# Substitutions in a minibinder against holo-[acyl-carrier-protein] synthase

Our target was holo-[acyl-carrier-protein] synthase from Oscillospiraceae.

Target sequence: MIQLGFDAAQVSRLEKSMRNPRFCERVFSAQENALIAAKLRPAETAAAHFAAKEALGKALRCGIFGFDLRQAAVLRRPDGSPCFAFSGELAGRMEQLGLTAEVSLSHEGGYAFACVLLQPGR

Starting binder: GESREERRARLDEALAQVREGVSAKSEEFAAATPAERDELIDDIIFVLGAKGLIQSRDDIREVARMARREQREPGDPEIAASLERRLR

Here is the predicted structure of the unmutated complex.
């Protein structure tokens, strides 16, 4: 079965949330925080990653509270495209379900957007 | 720009999502110490802030009052207590 999730996050809200370092520690993996901090516009990237986790929760039909957000790290492939790196209990869940996830990110006008596609694994 | 009616609707949704977040972590929540429960609720509040459902300490105060007043679910008293501790 193929499942889709889509979400948008306001960059300015993420910028406000990021002022509390505990927010970043609880929402983003260590790898994500390093990636975000290195970007020209960190809040825009953080908003995109947050939207991706929301979209994942929708596609899994468990919502954003249904998994540890840090276990769905959004990283970059060598060609620069976004990808999920699953860890912990969530990685086990994805393996048990036999699913892989594709993610696409965009931003415009102070918002970041994410689309997540779940599909059977190879 | 937000009206009183719009704020009430936003905070109704915020409380619904706090309840959903607690329910989603019910076993962890039940096994947690009081301090760990406060951290779990704080994580939910962080997410609601990023979603724009909680925008101020006044919002947190009102959600706590709503949880105490409504008592719709068994977890509402602990939600209210946790939010109240956060405001101190």
């Amino acid at each position: 079965m193929i499942q889709l999730g889509f979400d948008a996050a306001q960059v300015s809200r993420l910028e406000k949330s990021m002022r509390n370092p505990r927010f970043c520690e609880r929402v983003f993996s260590a790898q994500e925080n390093a990636l975000i901090a290195a970007k020209l516009r960190p809040a825009e990237t953080a908003a995109a990653h947050f939207a991706a986790k929301e979209a994942l929760g929708k596609a899994l039909r468990c919502g954003i509270f249904g998994f540890d957000l840090r276990q769905a790290a959004v990283l970059r492939r060598p060609d620069g495209s976004p990808c999920f790196a699953f860890s912990g209990e969530l990685a086990g869940r994805m393996e048990q379900l036999g699913l892989t996830a594709e993610v696409s990110l965009s931003h415009e006008g102070g918002y970041a957007f994410a689309c997540v596609l779940l599909q059977p694994g190879r | 720009g937000e009206s009183r009616e719009e704020r009430r609707a936003r905070l109704d949704e915020a409380l619904a999502q706090v309840r959903e977040g607690v329910s989603a972590k019910s076993e962890e929540f039940a096994a947690a110490t009081p301090a760990e429960r406060d951290e779990l609720i704080d994580d939910i509040i962080f997410v609601l802030g990023a979603k724009g459902l909680i925008q101020s300490r006044d919002d947190i105060r009102e959600v706590a009052r709503m949880a105490r007043r409504e008592q719709r679910e068994p977890g509402d008293p602990e939600i209210a207590a946790s939010l109240e501790r956060r405001l101190r």

Every structure and outcome here came from a computer's prediction of the interface, and none from a laboratory measurement.

## 1. K25I and A50L

Let's begin with the binder's Lys25, on helix 1, which grazed the target's Phe65 and Phe67, and Ala50, on helix 2, which nestled against target Phe23 and Phe50. Replacing them was predicted to destabilize the complex greatly. No reliable binding arrangement emerged. Leucine may have been too bulky for the alanine's space, though the two substitutions could not be separated.

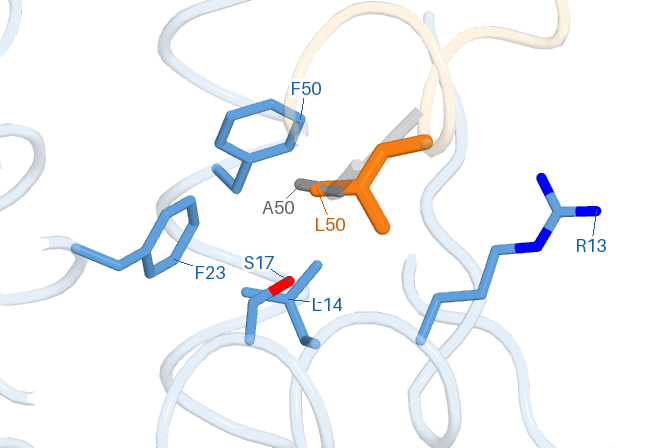
A50L is shown with target Arg13, Leu14, Ser17, Phe23 and Phe50, with the old side chain gray, the new one orange and target residues blue, as in all close-ups. Here and below, any dashes link polar atoms that lie close in one sampled model; the text goes by what most predictions agree on, which may be fewer bonds.

## 2. A50V, K51H and G52E

Next came Ala50 again, with its neighbors. Lys51 lay against target Phe50 and formed a salt bridge with Glu54, while the loop residue Gly52 brushed target Arg13. The prediction was a severe destabilization, leaving the binder's placement uncertain. Histidine is shorter than lysine and mostly uncharged, so it probably could not maintain that bridge.

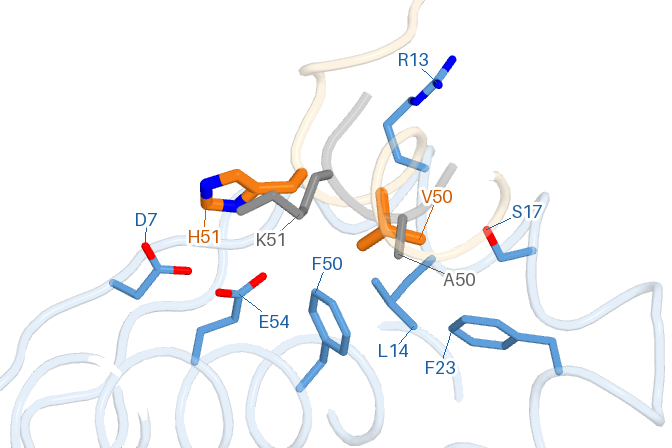
A50V and K51H appear with target residues including Phe23, Phe50 and Glu54.

## 3. A24P, L48A and Q55N

The binder's Ala24 and Leu48 met target Phe65 from helices 1 and 2, and its loop residue Gln55 skimmed target Arg13. This variant, too, was predicted to destabilize the complex sharply. Pro24 and Ala48 made no lasting contact, although binder Gln17 settled onto Phe65 and Asn55 grazed target Arg13 and Lys16. Proline disrupts helices and alanine lacks leucine's reach, so both plausibly loosened the hold on Phe65.

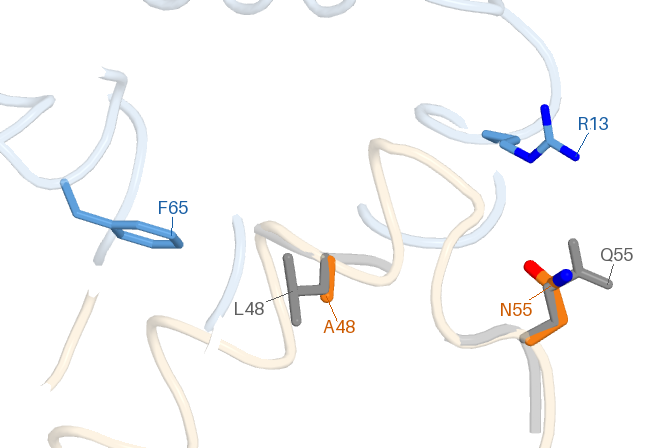
Q55N and L48A are shown with target Arg13 and Phe65.

## 4. A24V, I44V and F46Y

Like Ala24, the binder's Ile44 rested on target Phe65. Phe46, also on helix 2, lay against target Asn20, Arg22 and Phe23. Together the substitutions brought a large predicted destabilization. Notice that both valines still reached Phe65, and Tyr46 even added a hydrogen bond to Asn20. But binder Lys51 no longer pressed against target Glu54, suggesting that small changes in shape had shifted the wider fit.

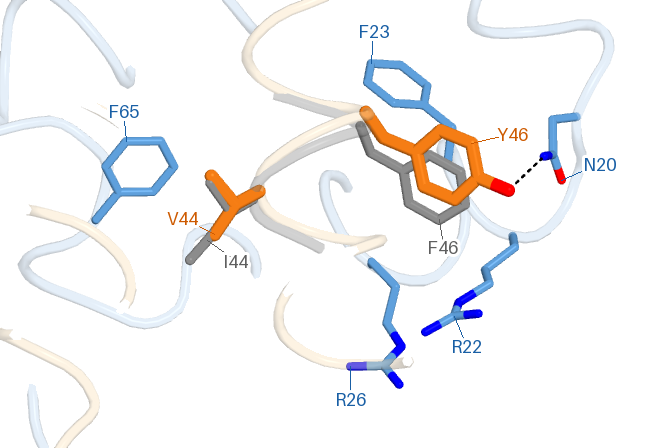
F46Y and I44V appear with target Asn20, Arg22, Phe23, Arg26 and Phe65.

## 5. K25F, K51Q and Q55W

Here aromatics replaced the lightly engaged Lys25 and Gln55, and glutamine replaced Lys51, the partner of target Phe50 and Glu54. The complex was predicted to be far less stable, and no dependable docking was found. Glutamine can form hydrogen bonds but has no charge to offer Glu54, which may explain part of the loss.

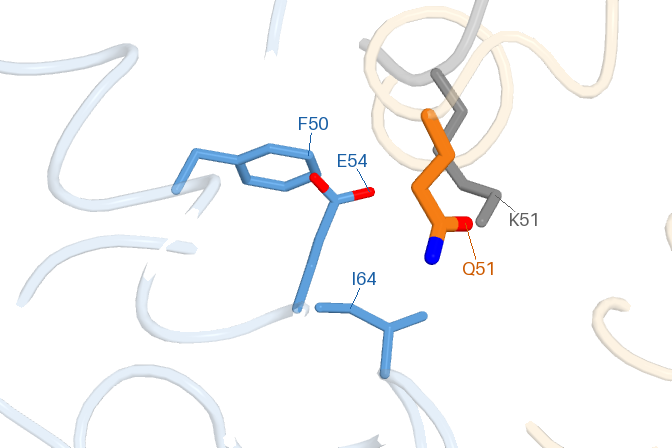
K51Q is shown with target Phe50, Glu54 and Ile64.

## 6. Q17I, A24Y and F46W

On helix 1, Gln17 just reached target Phe65 and Ala24 sat against it, while Phe46 on helix 2 covered target Asn20, Arg22 and Phe23. The three substitutions were predicted to destabilize the complex markedly. Ile17 and Tyr24 both leaned on Phe65, and the tyrosine hydrogen-bonded to the backbone of target Gly66. However, Trp46 kept only Asn20, and binder Lys51 eased away from target Glu54. The larger ring probably fitted poorly.

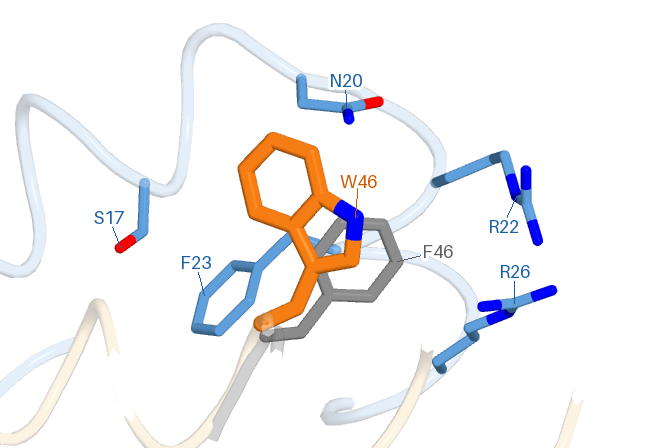
F46W appears with target Ser17, Asn20, Arg22, Phe23 and Arg26.

## 7. D42T, K51L and Q55L

On helix 2, Asp42 formed a salt bridge with target Arg22, as Lys51 did with Glu54; Gln55 only brushed target Arg13. A steep destabilization was predicted, with no trustworthy placement of the binder. Threonine and leucine are uncharged, so giving up both bridges was a likely cause.

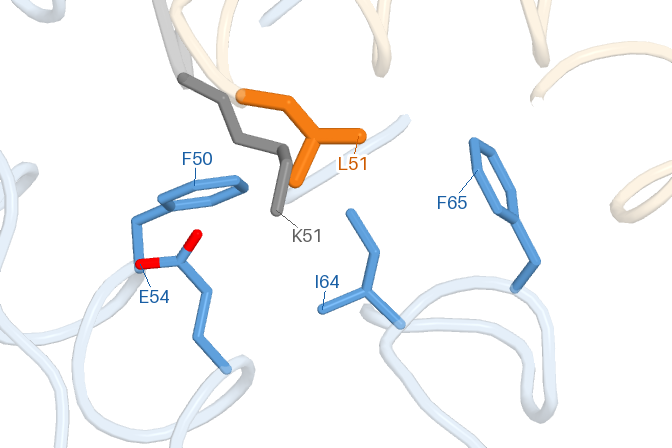
K51L is shown with target Phe50, Glu54, Ile64 and Phe65.

## 8. K25N, D43N and A50S

The binder's Asp43 paired with target Arg26, Ala50 faced target Phe23 and Phe50, and Lys25 grazed the target's Phe65 loop. These modest-looking substitutions were predicted to destabilize the complex heavily, and its geometry became uncertain. Asparagine lacks aspartate's charge, and serine would put a hydroxyl against nonpolar rings. Either could have been costly.

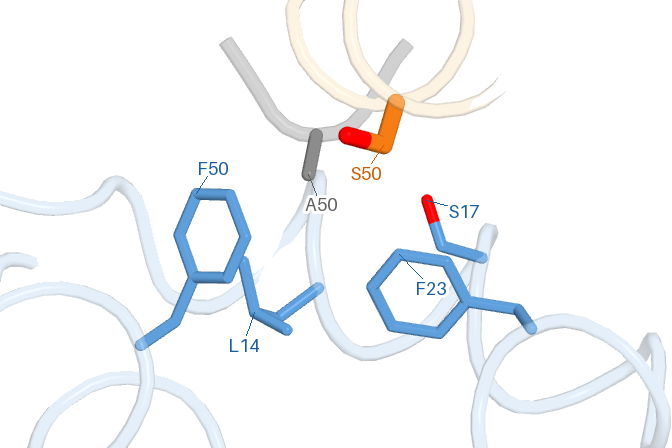
A50S appears with target Leu14, Ser17, Phe23 and Phe50.

## 9. K25R, G49Q and P77E

The starting design was still the incumbent. Its Lys25 skimmed target Phe65 and Phe67, Gly49 on helix 2 skimmed target Arg13 and Ser17, and Pro77 on helix 4 had no regular target partner. This combination was predicted to stabilize the complex, and it became the incumbent.

The contacts did not explain why: Gln49 remained a glancing contact, and neither Arg25 nor Glu77 held onto the target. Glutamine and glutamate generally favor helices more than glycine and proline do, so the binder's own fold may have benefited.

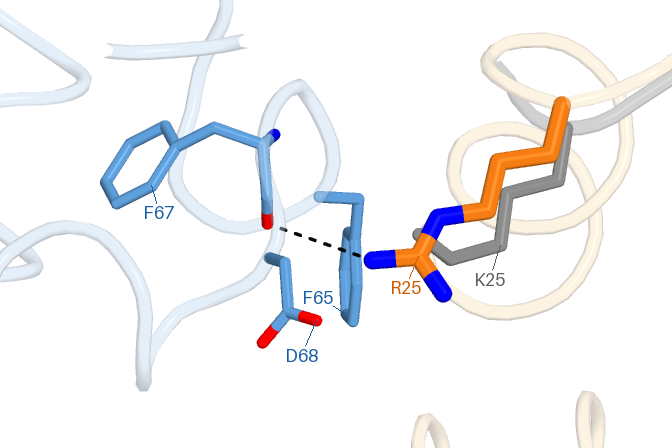
K25R is shown with target Phe65, Phe67 and Asp68.

## 10. Q17L and R86Y

In the new incumbent, Gln17 still lightly touched target Phe65, and Arg86 on helix 4 lay outside the interface. Changing the pair was predicted to destabilize the complex. Leu17 made fuller contact with Phe65, but binder Val47 lost target Phe50. A gain at the edge may have disturbed the center.

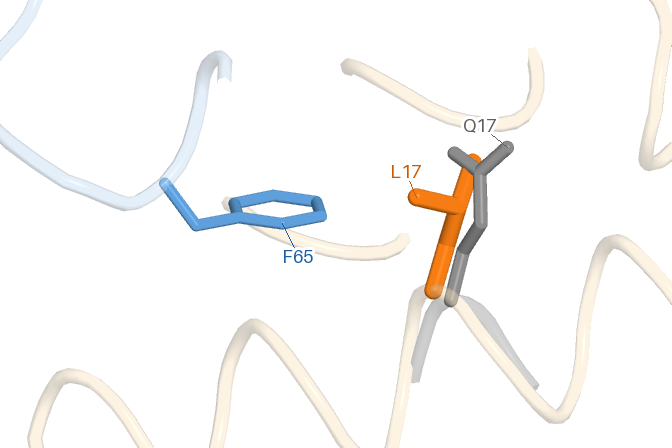
Q17L appears with target Phe65.

## 11. E39D, Q55R and I60V

Glu39 on helix 2 formed a salt bridge with target Arg26, Gln55 now grazed target Lys16, and Ile60 on helix 3 had no stable contact. Predicted stability was essentially unchanged, so the incumbent stayed. Asp39 switched to target Arg22, and Val60 remained unengaged. Arg55 made a backbone hydrogen bond with Lys16 but brought positive charge near target Arg13, effects that may have canceled.

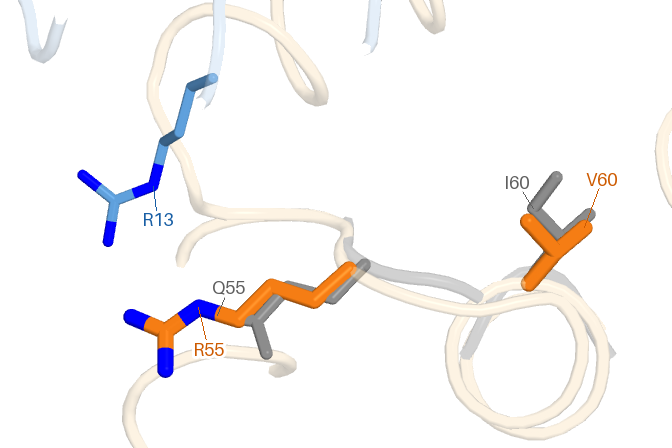
Q55R and I60V are shown with target Arg13.

## 12. Q17E, A24L and E39D

This variant combined the shortening of Glu39, the partner of target Arg26, with substitutions at Gln17 and Ala24, both beside target Phe65. The predicted effect was destabilizing. Asp39 again paired with Arg22, while Glu17 and Leu24 both lay against Phe65. A charge next to that ring, or extra bulk at position 24, may have been unfavorable.

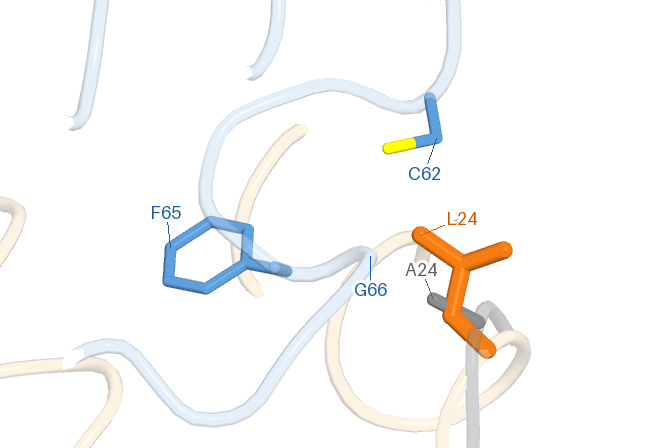
A24L appears with target Cys62, Phe65 and Gly66.

## 13. G21F, E39Q and Q49E

Gly21 on helix 1 brushed target Phe65, Glu39 bridged to Arg26, and Gln49 skimmed Arg13 and Ser17. Substituting all three was predicted to destabilize the complex substantially. Phe21 met Phe65 while binder Ala24 lost it, as though the new ring had pushed in between. Gln39 offered only a hydrogen bond to target Arg22, and Glu49 stayed peripheral.

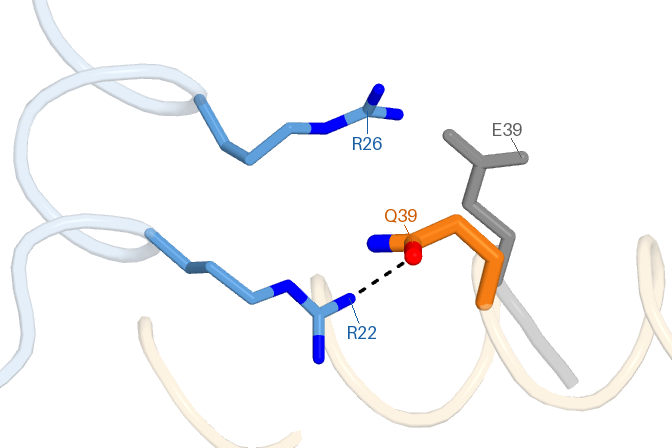
E39Q is shown with target Arg22 and Arg26.

## 14. Q17L and Q55R

Both of these binder glutamines made light contacts, Gln17 with target Phe65 and Gln55 with target Lys16. The variant was predicted to be less stable than the incumbent. Leu17 again rested on Phe65, and Arg55 approached target Arg13, this time without the backbone hydrogen bond. Repulsion may have contributed, and leucine at 17 had now accompanied two losses.

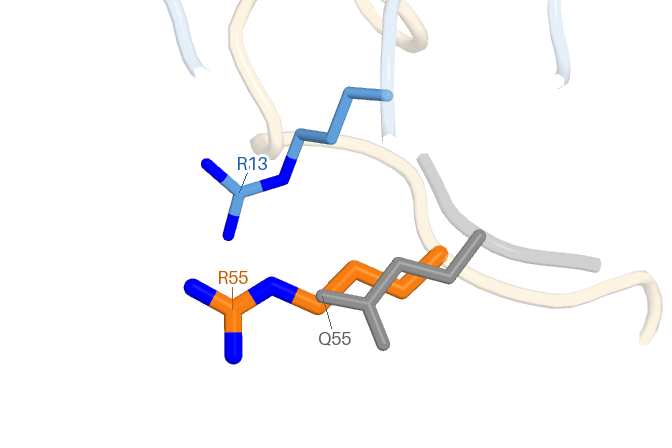
Q55R appears with target Arg13.

## 15. F46Y and A50E

Back on helix 2, Phe46 contacted target Asn20, Arg22, Phe23 and Arg26, and Ala50 faced target Phe23 and Phe50. A major destabilization was predicted, and no credible bound structure resulted. Glutamate would force both bulk and charge against aromatic rings, which seemed the likelier problem, although Tyr46 had also featured in an earlier loss.

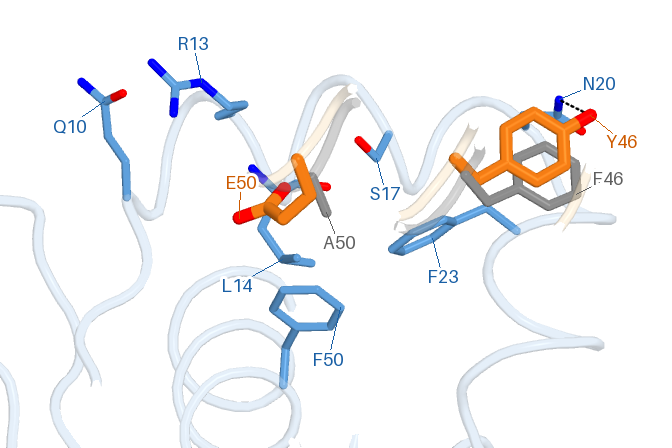
A50E and F46Y are shown with target residues including Asn20, Phe23 and Phe50.

## 16. R25K, S26A and R86Y

None of the binder's Arg25, Ser26 or Arg86 consistently touched the target. Their replacement was predicted neither to stabilize nor to destabilize the complex appreciably, and the incumbent remained. The new residues were equally unengaged. This hinted that arginine at 25 was not essential to variant 9's gain, and that Leu17 was the likelier liability in variant 10.

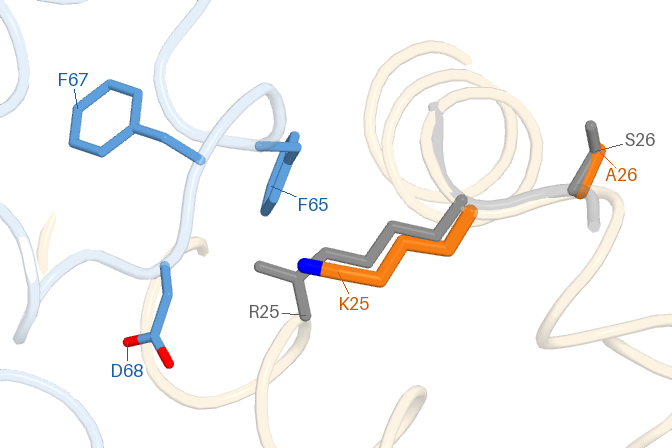
R25K and S26A appear with target Phe65, Phe67 and Asp68.

## 17. F29L and E39D

Phe29 on helix 1 had no persistent target contact, while Glu39 paired with target Arg26. These substitutions were predicted to stabilize the complex, and both were carried into a new incumbent. Leu29 stayed off the interface, and Asp39 bridged to target Arg22. Remember that E39D had made the same switch in variants 11 and 12 without a net gain. Leu29 may have adjusted the binder's own packing, but neither substitution was tested alone.

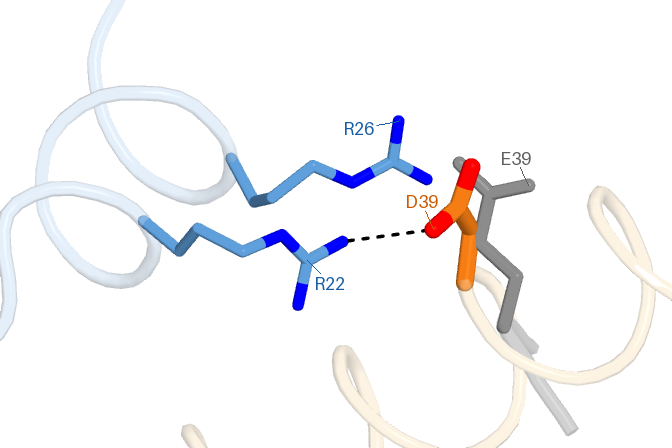
E39D is shown with target Arg22 and Arg26.

## 18. D42Y, F46L and A50V

In this incumbent, Asp42 bridged to target Arg22, Phe46 lay against Arg22, Phe23 and Arg26, and Ala50 met Phe23 and Phe50. The prediction was for strong destabilization. Tyr42 touched Arg22 without a salt bridge, though binder Asp43 gained one there, and Leu46 lost Arg26. Val50 kept its partners, but binder Lys51 left target Phe50 and binder Glu20 left target Phe65. Valine's extra bulk may have nudged the binder out of position.

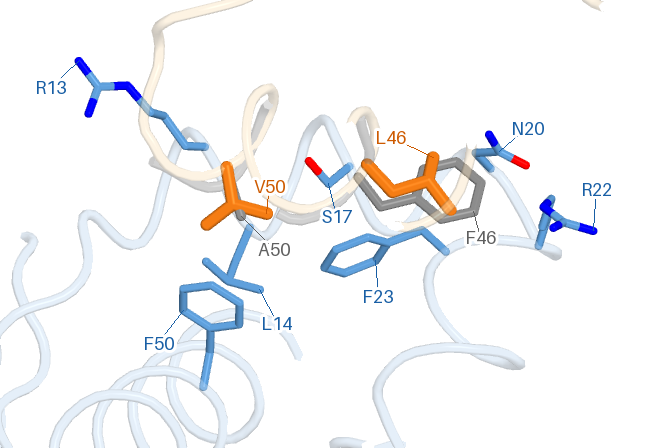
A50V and F46L appear with target residues including Arg22, Phe23 and Phe50.

## What the target asked of a binder

The best design was variant 17, carrying K25R, F29L, E39D, G49Q and P77E. It was predicted, with a confidently modelled interface, to form a far more stable complex than the starting design.

Final binder: GESREERRARLDEALAQVREGVSARSEELAAATPAERDDLIDDIIFVLQAKGLIQSRDDIREVARMARREQREPGDEEIAASLERRLR

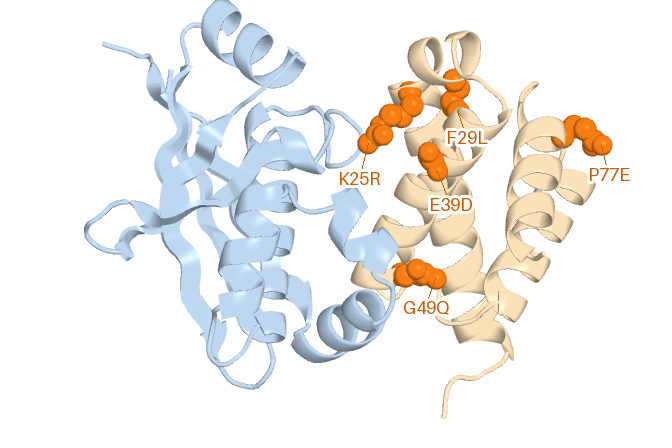
The whole final complex is shown with the target pale blue, the binder pale orange and side chains that differ from the start as orange spheres.

So what did the predictions favor? Substitutions always came in groups, so these lessons are inferences. Helix 2 carried most of the interface, with phenylalanine at 46 against target Arg22, Phe23 and Arg26, and a small alanine at 50 against target Phe23 and Phe50. Nonpolar Ile44 and Val47, together with Ala24 and Glu20 from helix 1, surrounded target Phe65, and Val47 also reached target Ile64 and Phe50. Arg25 hydrogen-bonded to the backbone of target Phe65 and Phe67 in the final model, though it had not done so steadily before.

Around this core, the predictions favored complementary charges: aspartates at 39 and 42 for target Arg22, aspartate at 43 for Arg26, and lysine at 51 for Glu54. They disfavored variants that neutralized those charges, replaced Phe46, put larger or polar side chains at 50, or crowded Phe65 from positions 17, 21 and 24. Positive charge near target Arg13 brought no net benefit. Both predicted gains left the core residues intact and changed only the interface's margins and positions away from it.